The target is a toxin of the RelE/ParE family, from a type II toxin-antitoxin system in Weeksellaceae. The site combines its N-terminal strand, neighbouring helices and adjoining loop residues.

Target sequence: MVEKIIWTTQAKNELFDILDYWKNRNKSTIYSQKLFQLIQNQINLIILFPEIGRKTNFEDVRVKIIKEYLLFYEVKDSNLYILTIKSSKQNPNKFRIK

The binder is a nanobody (VHH), starting from: QVQLQESGGGLVQPGGSLRLSCSASGSSIKDYAMGWYRQALGKQRELVANILIDGEQVYIDSVKGRFTISRDNAKNMVYLQMNSLKPEDTAVYFCNAQKQLGILSSKVETYWGQGTQVTVSS

Predicted starting complex, target first:
């Protein structure tokens, strides 16, 4: 059972950069709020079902797709680590996870 | 605070069906992800199914197509319809409520029922 959630500094910064990007691009917080809710919902799902994300090249690291973003995470010792959030638009190959 | 009470467990033959109910009190379940877990004798508790605040459903592979989770927020109820039951489904089944965390929250807030026994025996 996951008991704690731990964000890396990198992942926190990436989250805020993503939300700021959409707020500034759209001159509105509407999409940023929707994306925030989607990410929150997926983290809550990962807590309940840690194996829902696809395996990656790194042992124990999994990835979950959220819109055009890839959320990388690991569960160890009842802790959910949110490692990094990448944009698939920066690398089209990351959009298709195999 | 959420208090959960399961019902609907019992003895059933292989191939049979049961419907589990979970009654919630103390708070509305509308802000909670609701789930069913099971624990067979001598094994760890495992997720069976979960239904999220937005209605998205998640199942483990061994129950897909046989079990259906649902929620009724107005009645503060969660259900698990279990069809085509197998001896391997024998376990104590627990209702679970997980409060939706803020995105940067560091602690998980969860509530459990006391469990209901499901026995599938020929």
């Amino acid at each position: 059972m996951v008991e704690k959630i731990i964000w890396t500094t990198q992942a926190k910064n990436e989250l805020f950069d993503i939300l700021d990007y959409w707020k500034n691009r759209n001159k509105s917080t509407i999409y940023s709020q929707k994306l925030f809710q989607l990410i929150q919902n997926q983290i809550n799902l990962i807590i309940l079902f840690p194996e829902i994300g696809r395996k990656t090249n790194f042992e124990d690291v999994r990835v979950k797709i959220i819109k055009e973003y890839l959320l990388f995470y690991e569960v160890k010792d009842s802790n959910l680590y949110i490692l990094t959030i990448k944009s698939s638009k920066q690398n089209p190959n990351k959009f298709r996870i195999k | 605070q959420v208090q959960l009470q399961e019902s609907g467990g019992g003895l059933v033959q292989p191939g049979g069906s049961l419907r589990l109910s979970c009654s919630a009190s103390g708070s509305s379940i509308k802000d909670y992800a609701m789930g069913w877990y099971r624990q067979a004798l001598g094994k760890q508790r495992e997720l069976v199914a979960n239904i999220l605040i937005d209605g998205e459903q998640v199942y483990i592979d061994s129950v897909k197509g046989r079990f259906t989770i649902s929620r009724d927020n107005a009645k503060n109820m969660v259900y698990l319809q279990m069809n085509s039951l197998k001896p391997e489904d024998t376990a104590v089944y627990f209702c679970n409520a997980q409060k939706q965390l803020g995105i940067l929250s560091s602690k998980v807030e969860t509530y459990w029922g006391q469990g209901t026994q499901v026995t599938v025996s020929s």

Residues are numbered sequentially along each chain, not by an antibody scheme. Every structure and effect on binding described here is a prediction model's presumably reasonable guess, and nothing is measured.

At the start, the binder's CDR3 runs along the target's N-terminal stretch, with S106 and V108 making backbone hydrogen bonds to target I5 and E3. Binder I103 and L104 meet a hydrophobic patch around target W7, while framework residues L47 and W112 rest on target F49 and M1. Each candidate mutates the incumbent, the best design so far, and is compared with it.

What does S106G do in CDR3? It is expected to help, and becomes the incumbent. Glycine keeps serine's backbone hydrogen bond to target I5, so the side chain seems dispensable. Elsewhere, binder D54 gains a hydrogen bond to target N41, while binder Q98 loses its packing against target I47 and L48.

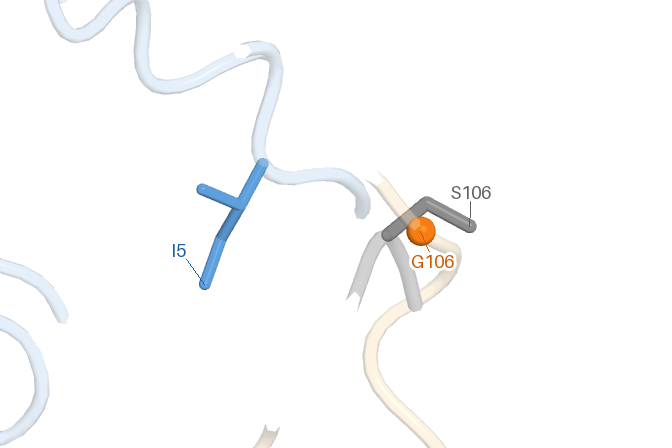
S106G beside target I5, with the old side chain gray, the new one orange and target residues blue. These views use one predicted model apiece and draw its polar contacts as dashes; the text counts only contacts that most of the models share.

How does L52K fare in CDR2? It is inferior by the score. Leucine only grazes target N41, N44, L45 and L48, yet with lysine the binder cannot be placed reliably. A charge may be unwelcome beside the two target leucines.

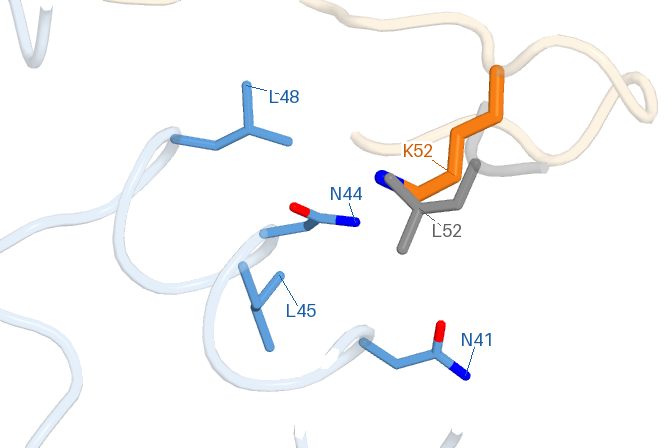
L52K with target N41, N44, L45 and L48.

And L52R, at the same position? This too is expected to hurt, so leucine stays. Again no dependable complex emerges. Both results suggest that long, positive side chains suit this partly hydrophobic surface poorly.

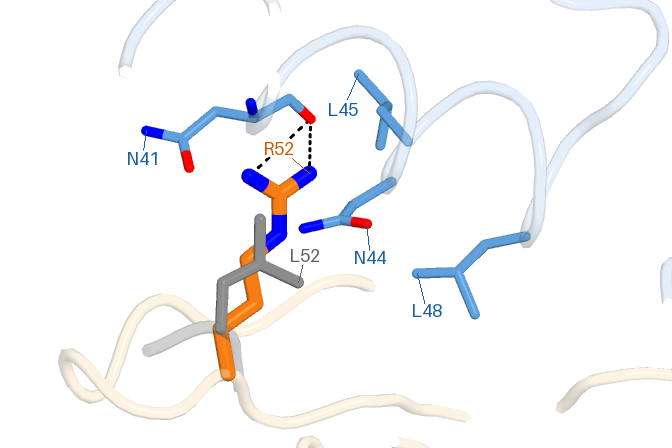
L52R with target N41, N44, L45 and L48.

What follows from V108I in CDR3? The candidate is superior by the score and is carried forward. Isoleucine still lies against target V2, E3 and I5, although valine's contact with target K4 and backbone bond to E3 drop out of this model. The larger side chain may fill the space better.

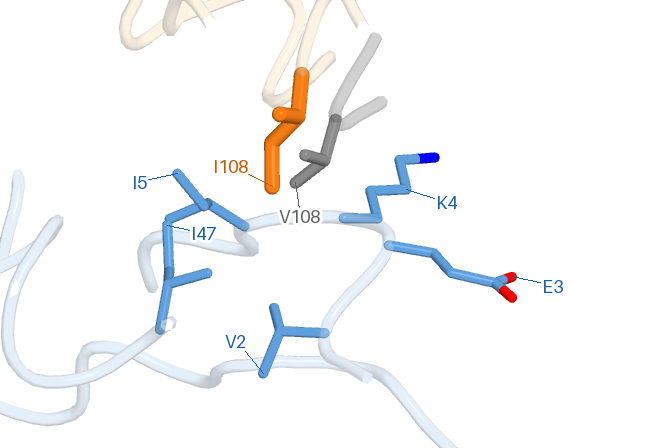
V108I with target V2, E3, K4, I5 and I47.

What happens with G106L in CDR3? It is expected to hurt badly. Glycine's backbone pairing with target I5 gives way to a complex too uncertain to interpret. There is plausibly little room for bulk so close to the strand.

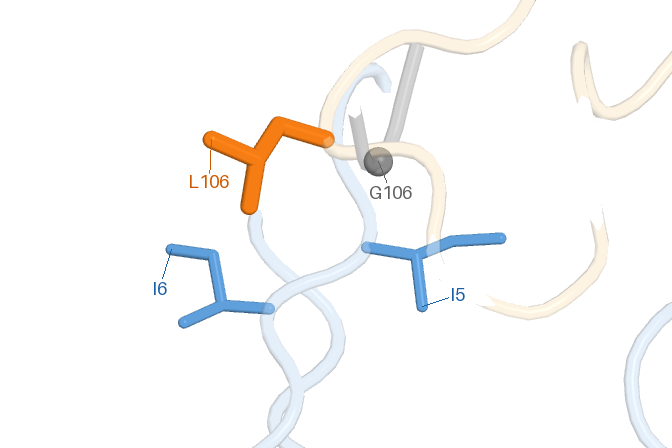
G106L with target I5 and I6.

How does V58M in CDR2 compare? By the score it is far inferior. Valine sits against target F49, whereas methionine leaves the binder's placement unresolved. A compact, branched side chain may suit that ring better than a long, flexible one.

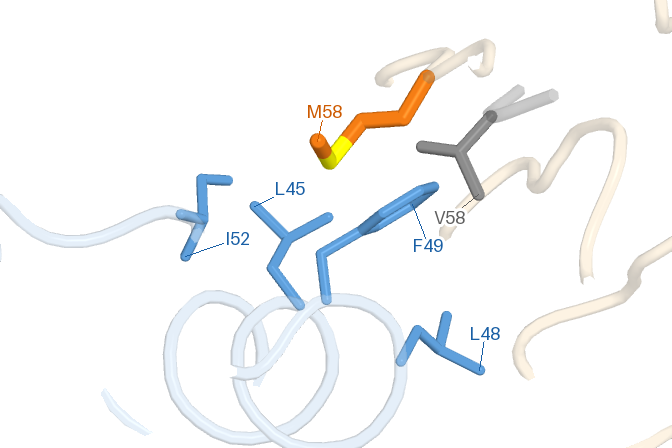
V58M with target L45, L48, F49 and I52.

Does Q100I in CDR3 make a difference? It comes out about level, and the incumbent stands. Isoleucine preserves the packing against target I5 and I43 but gives up glutamine's hydrogen bonds to target N44 and the Q40 backbone. New contacts from binder I103 may compensate.

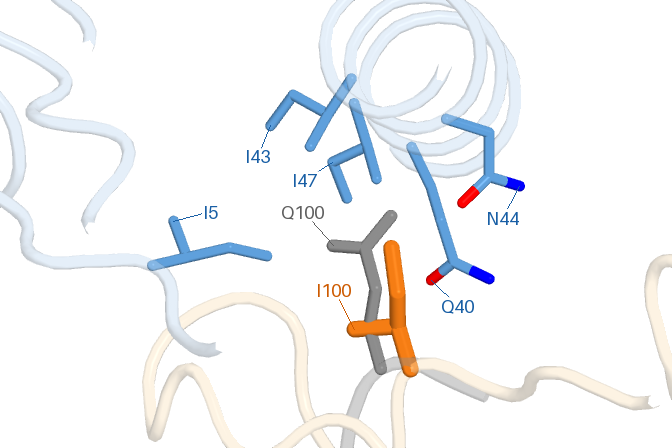
Q100I with target I5, Q40, I43, N44 and I47.

What about L101P, one position along? It is expected to help greatly, and this candidate takes over. The incumbent's leucine has no stable target contact, and proline merely brushes target I5. However, binder L104 now settles against target W7, L15 and F16, as binder I103 leaves target W7 and K12. Proline's restricted backbone may shape CDR3 so that L104 reaches this hydrophobic patch.

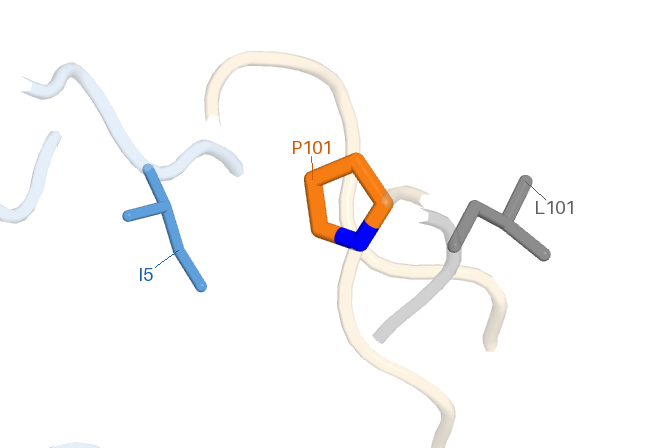
L101P with target I5.

Where does S105G in CDR3 leave the design? The score is essentially unchanged, and serine is retained. Glycine loses the hydrogen bond to the backbone of target W7, and binder L104 loses target W7, L15 and F16. Added packing by binder Q100, P101 and I103 may offset this.

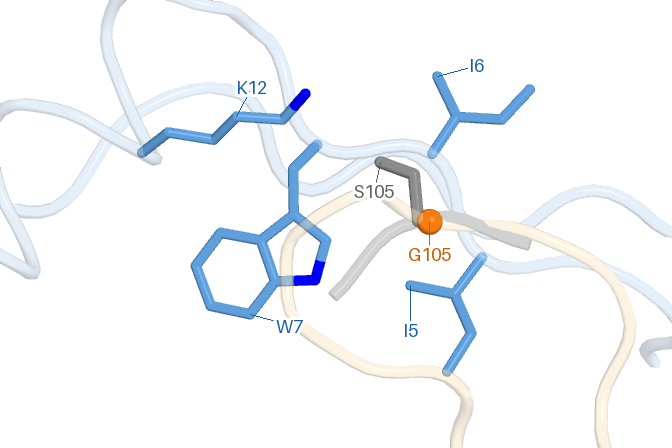
S105G with target I5, I6, W7 and K12.

What is the effect of K107T in CDR3? It is expected to be neutral and is not adopted. Lysine and threonine both just skim target E3 and K4, suggesting that the positive charge contributes little here.

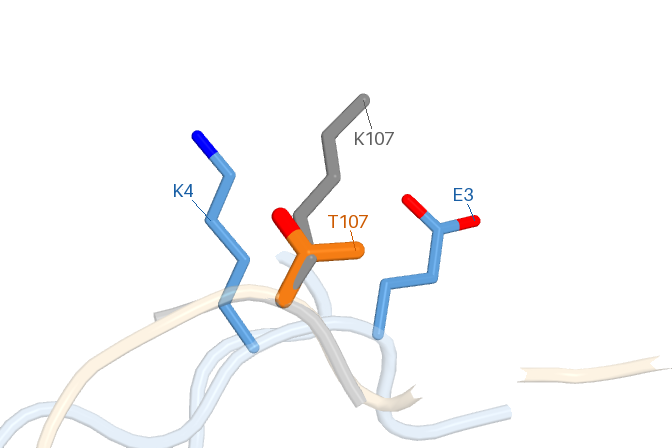
K107T with target E3 and K4.

How does Q100S turn out in CDR3? It is expected to hurt. Serine gives up glutamine's hydrogen bonds and its packing against target I5, Q40 and I43, and binder L104 loses much of its patch. Since isoleucine is tolerated in an earlier incumbent, reach and packing probably matter more than polarity.

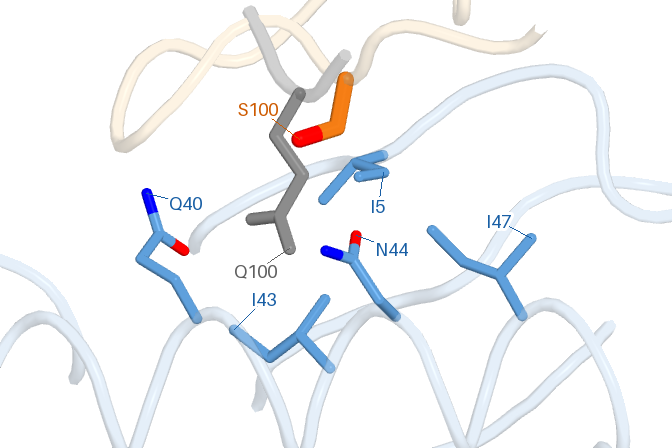
Q100S with target I5, Q40, I43, N44 and I47.

What does I53P do in CDR2? Superior by the score, it becomes the incumbent. Isoleucine's packing against target Q37 is replaced by faint contact with target N41 and N44. These contacts do not explain the gain, though proline may steady the loop.

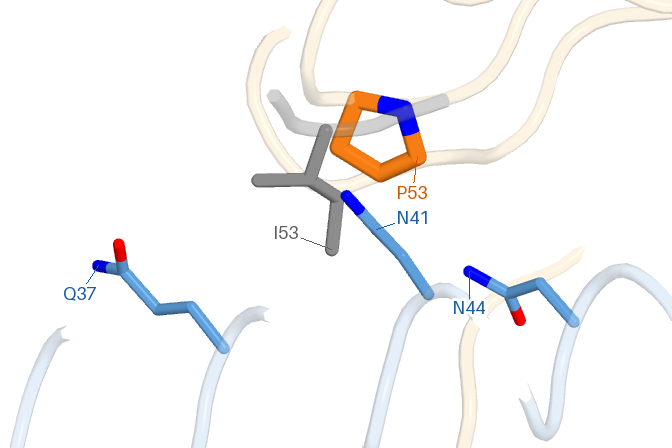
I53P with target Q37, N41 and N44.

And G106P in CDR3? This candidate is far inferior by the score. Proline adds contact with target K4, and a backbone bond to target I5 persists, but binder L104 comes away from target W7, L15 and F16. Alongside serine and leucine, this suggests that the position benefits from glycine's small size or backbone freedom.

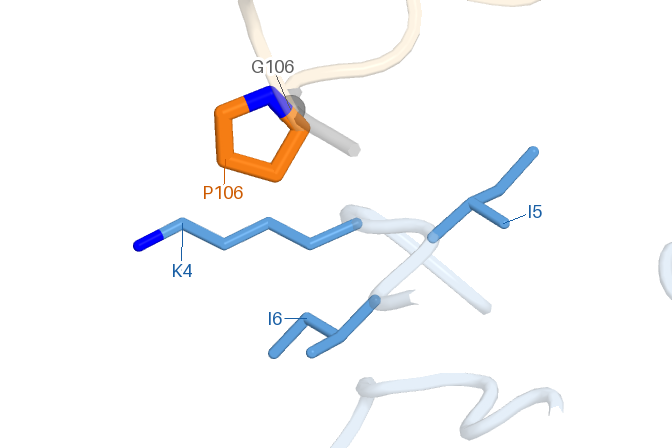
G106P with target K4, I5 and I6.

What comes of I108P in CDR3? It is expected to hurt severely. In the incumbent, isoleucine contacts target V2, E3, I5 and I47 and shares a backbone hydrogen bond with E3. Proline keeps only the I5 contact, and framework Y37 and W112 both lose target M1. Its lack of a backbone NH probably disrupts the pairing.

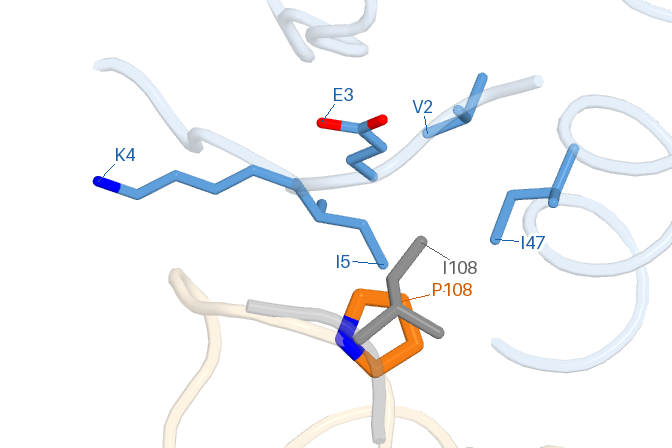
I108P with target V2, E3, K4, I5 and I47.

How does I108N compare with the incumbent? It is inferior by the score, so isoleucine remains. Asparagine keeps the backbone bond to target E3 and adds a hydrogen bond to the V2 backbone, but loses packing against target V2, I5 and I47. The extra polar bond apparently cannot replace that hydrophobic contact.

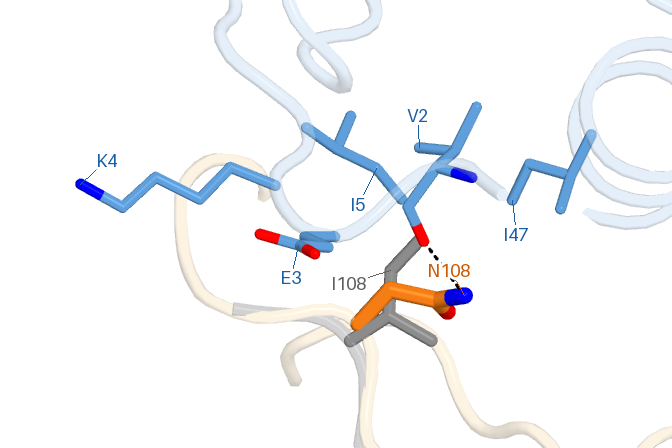
I108N with target V2, E3, K4, I5 and I47.

What does A33F do in CDR1? No real change is expected, and alanine is kept. Alanine scarcely reaches target N44, while phenylalanine lies against target N44, I47 and L48. The contacts do not reveal why the added packing earns nothing.

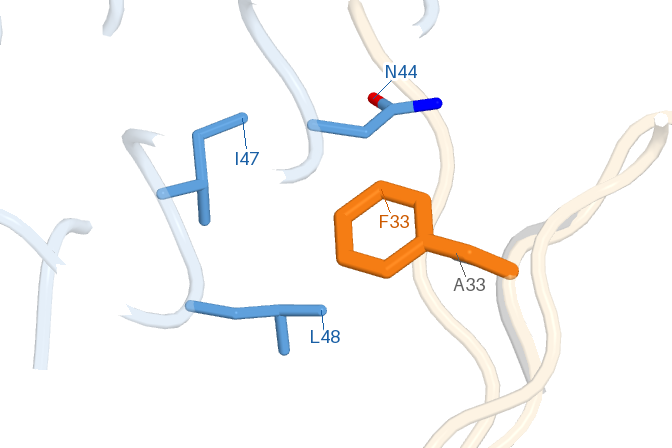
A33F with target N44, I47 and L48.

How does S105L fare in CDR3? By the score, it is greatly inferior. Leucine trades serine's hydrogen bond to the target W7 backbone for contact with target I6, while binder L104 loses target F16 and F36. Because glycine is tolerated without that bond, bulk is the likelier problem.

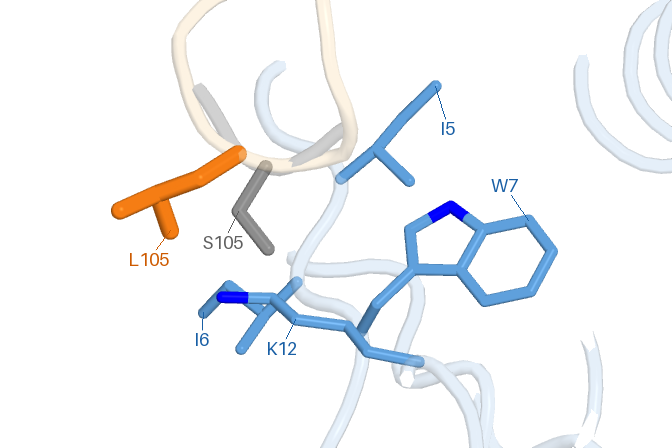
S105L with target I5, I6, W7 and K12.

The best design overall carries I53P, L101P, S106G and V108I. It is far superior to the start by the score, and its interface is predicted with confidence.

Final sequence: QVQLQESGGGLVQPGGSLRLSCSASGSSIKDYAMGWYRQALGKQRELVANILPDGEQVYIDSVKGRFTISRDNAKNMVYLQMNSLKPEDTAVYFCNAQKQPGILSGKIETYWGQGTQVTVSS

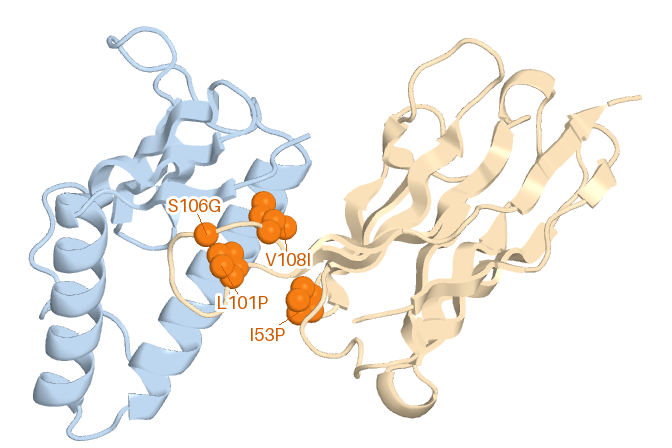
The final complex, with the target pale blue, the binder pale orange and side chains that differ from the start as orange spheres.

Against this target, the predictions favor a CDR3 that pairs backbone to backbone with target E3 and I5, using glycine at binder position 106 and a branched hydrophobic residue, preferably isoleucine, at 108. They favor proline at 101, which appears to help binder L104 sit among target W7, K12, L15, F16 and F36. Position 105 does best small, and position 100 needs enough side chain to reach target I5 and I43.

In CDR2, they favor proline at 53, leucine at 52 against target L45, and valine at 58 against target F49. Binder N50 and D54 and framework Y37, L47 and W112 complete the modelled interface, though they, like L104, are untested by mutation. The predictions argue against long positive side chains at 52, methionine at 58, serine at 100, bulk at 105 or 106, proline at 106 or 108, and trading the hydrophobic packing at 108 for a polar contact.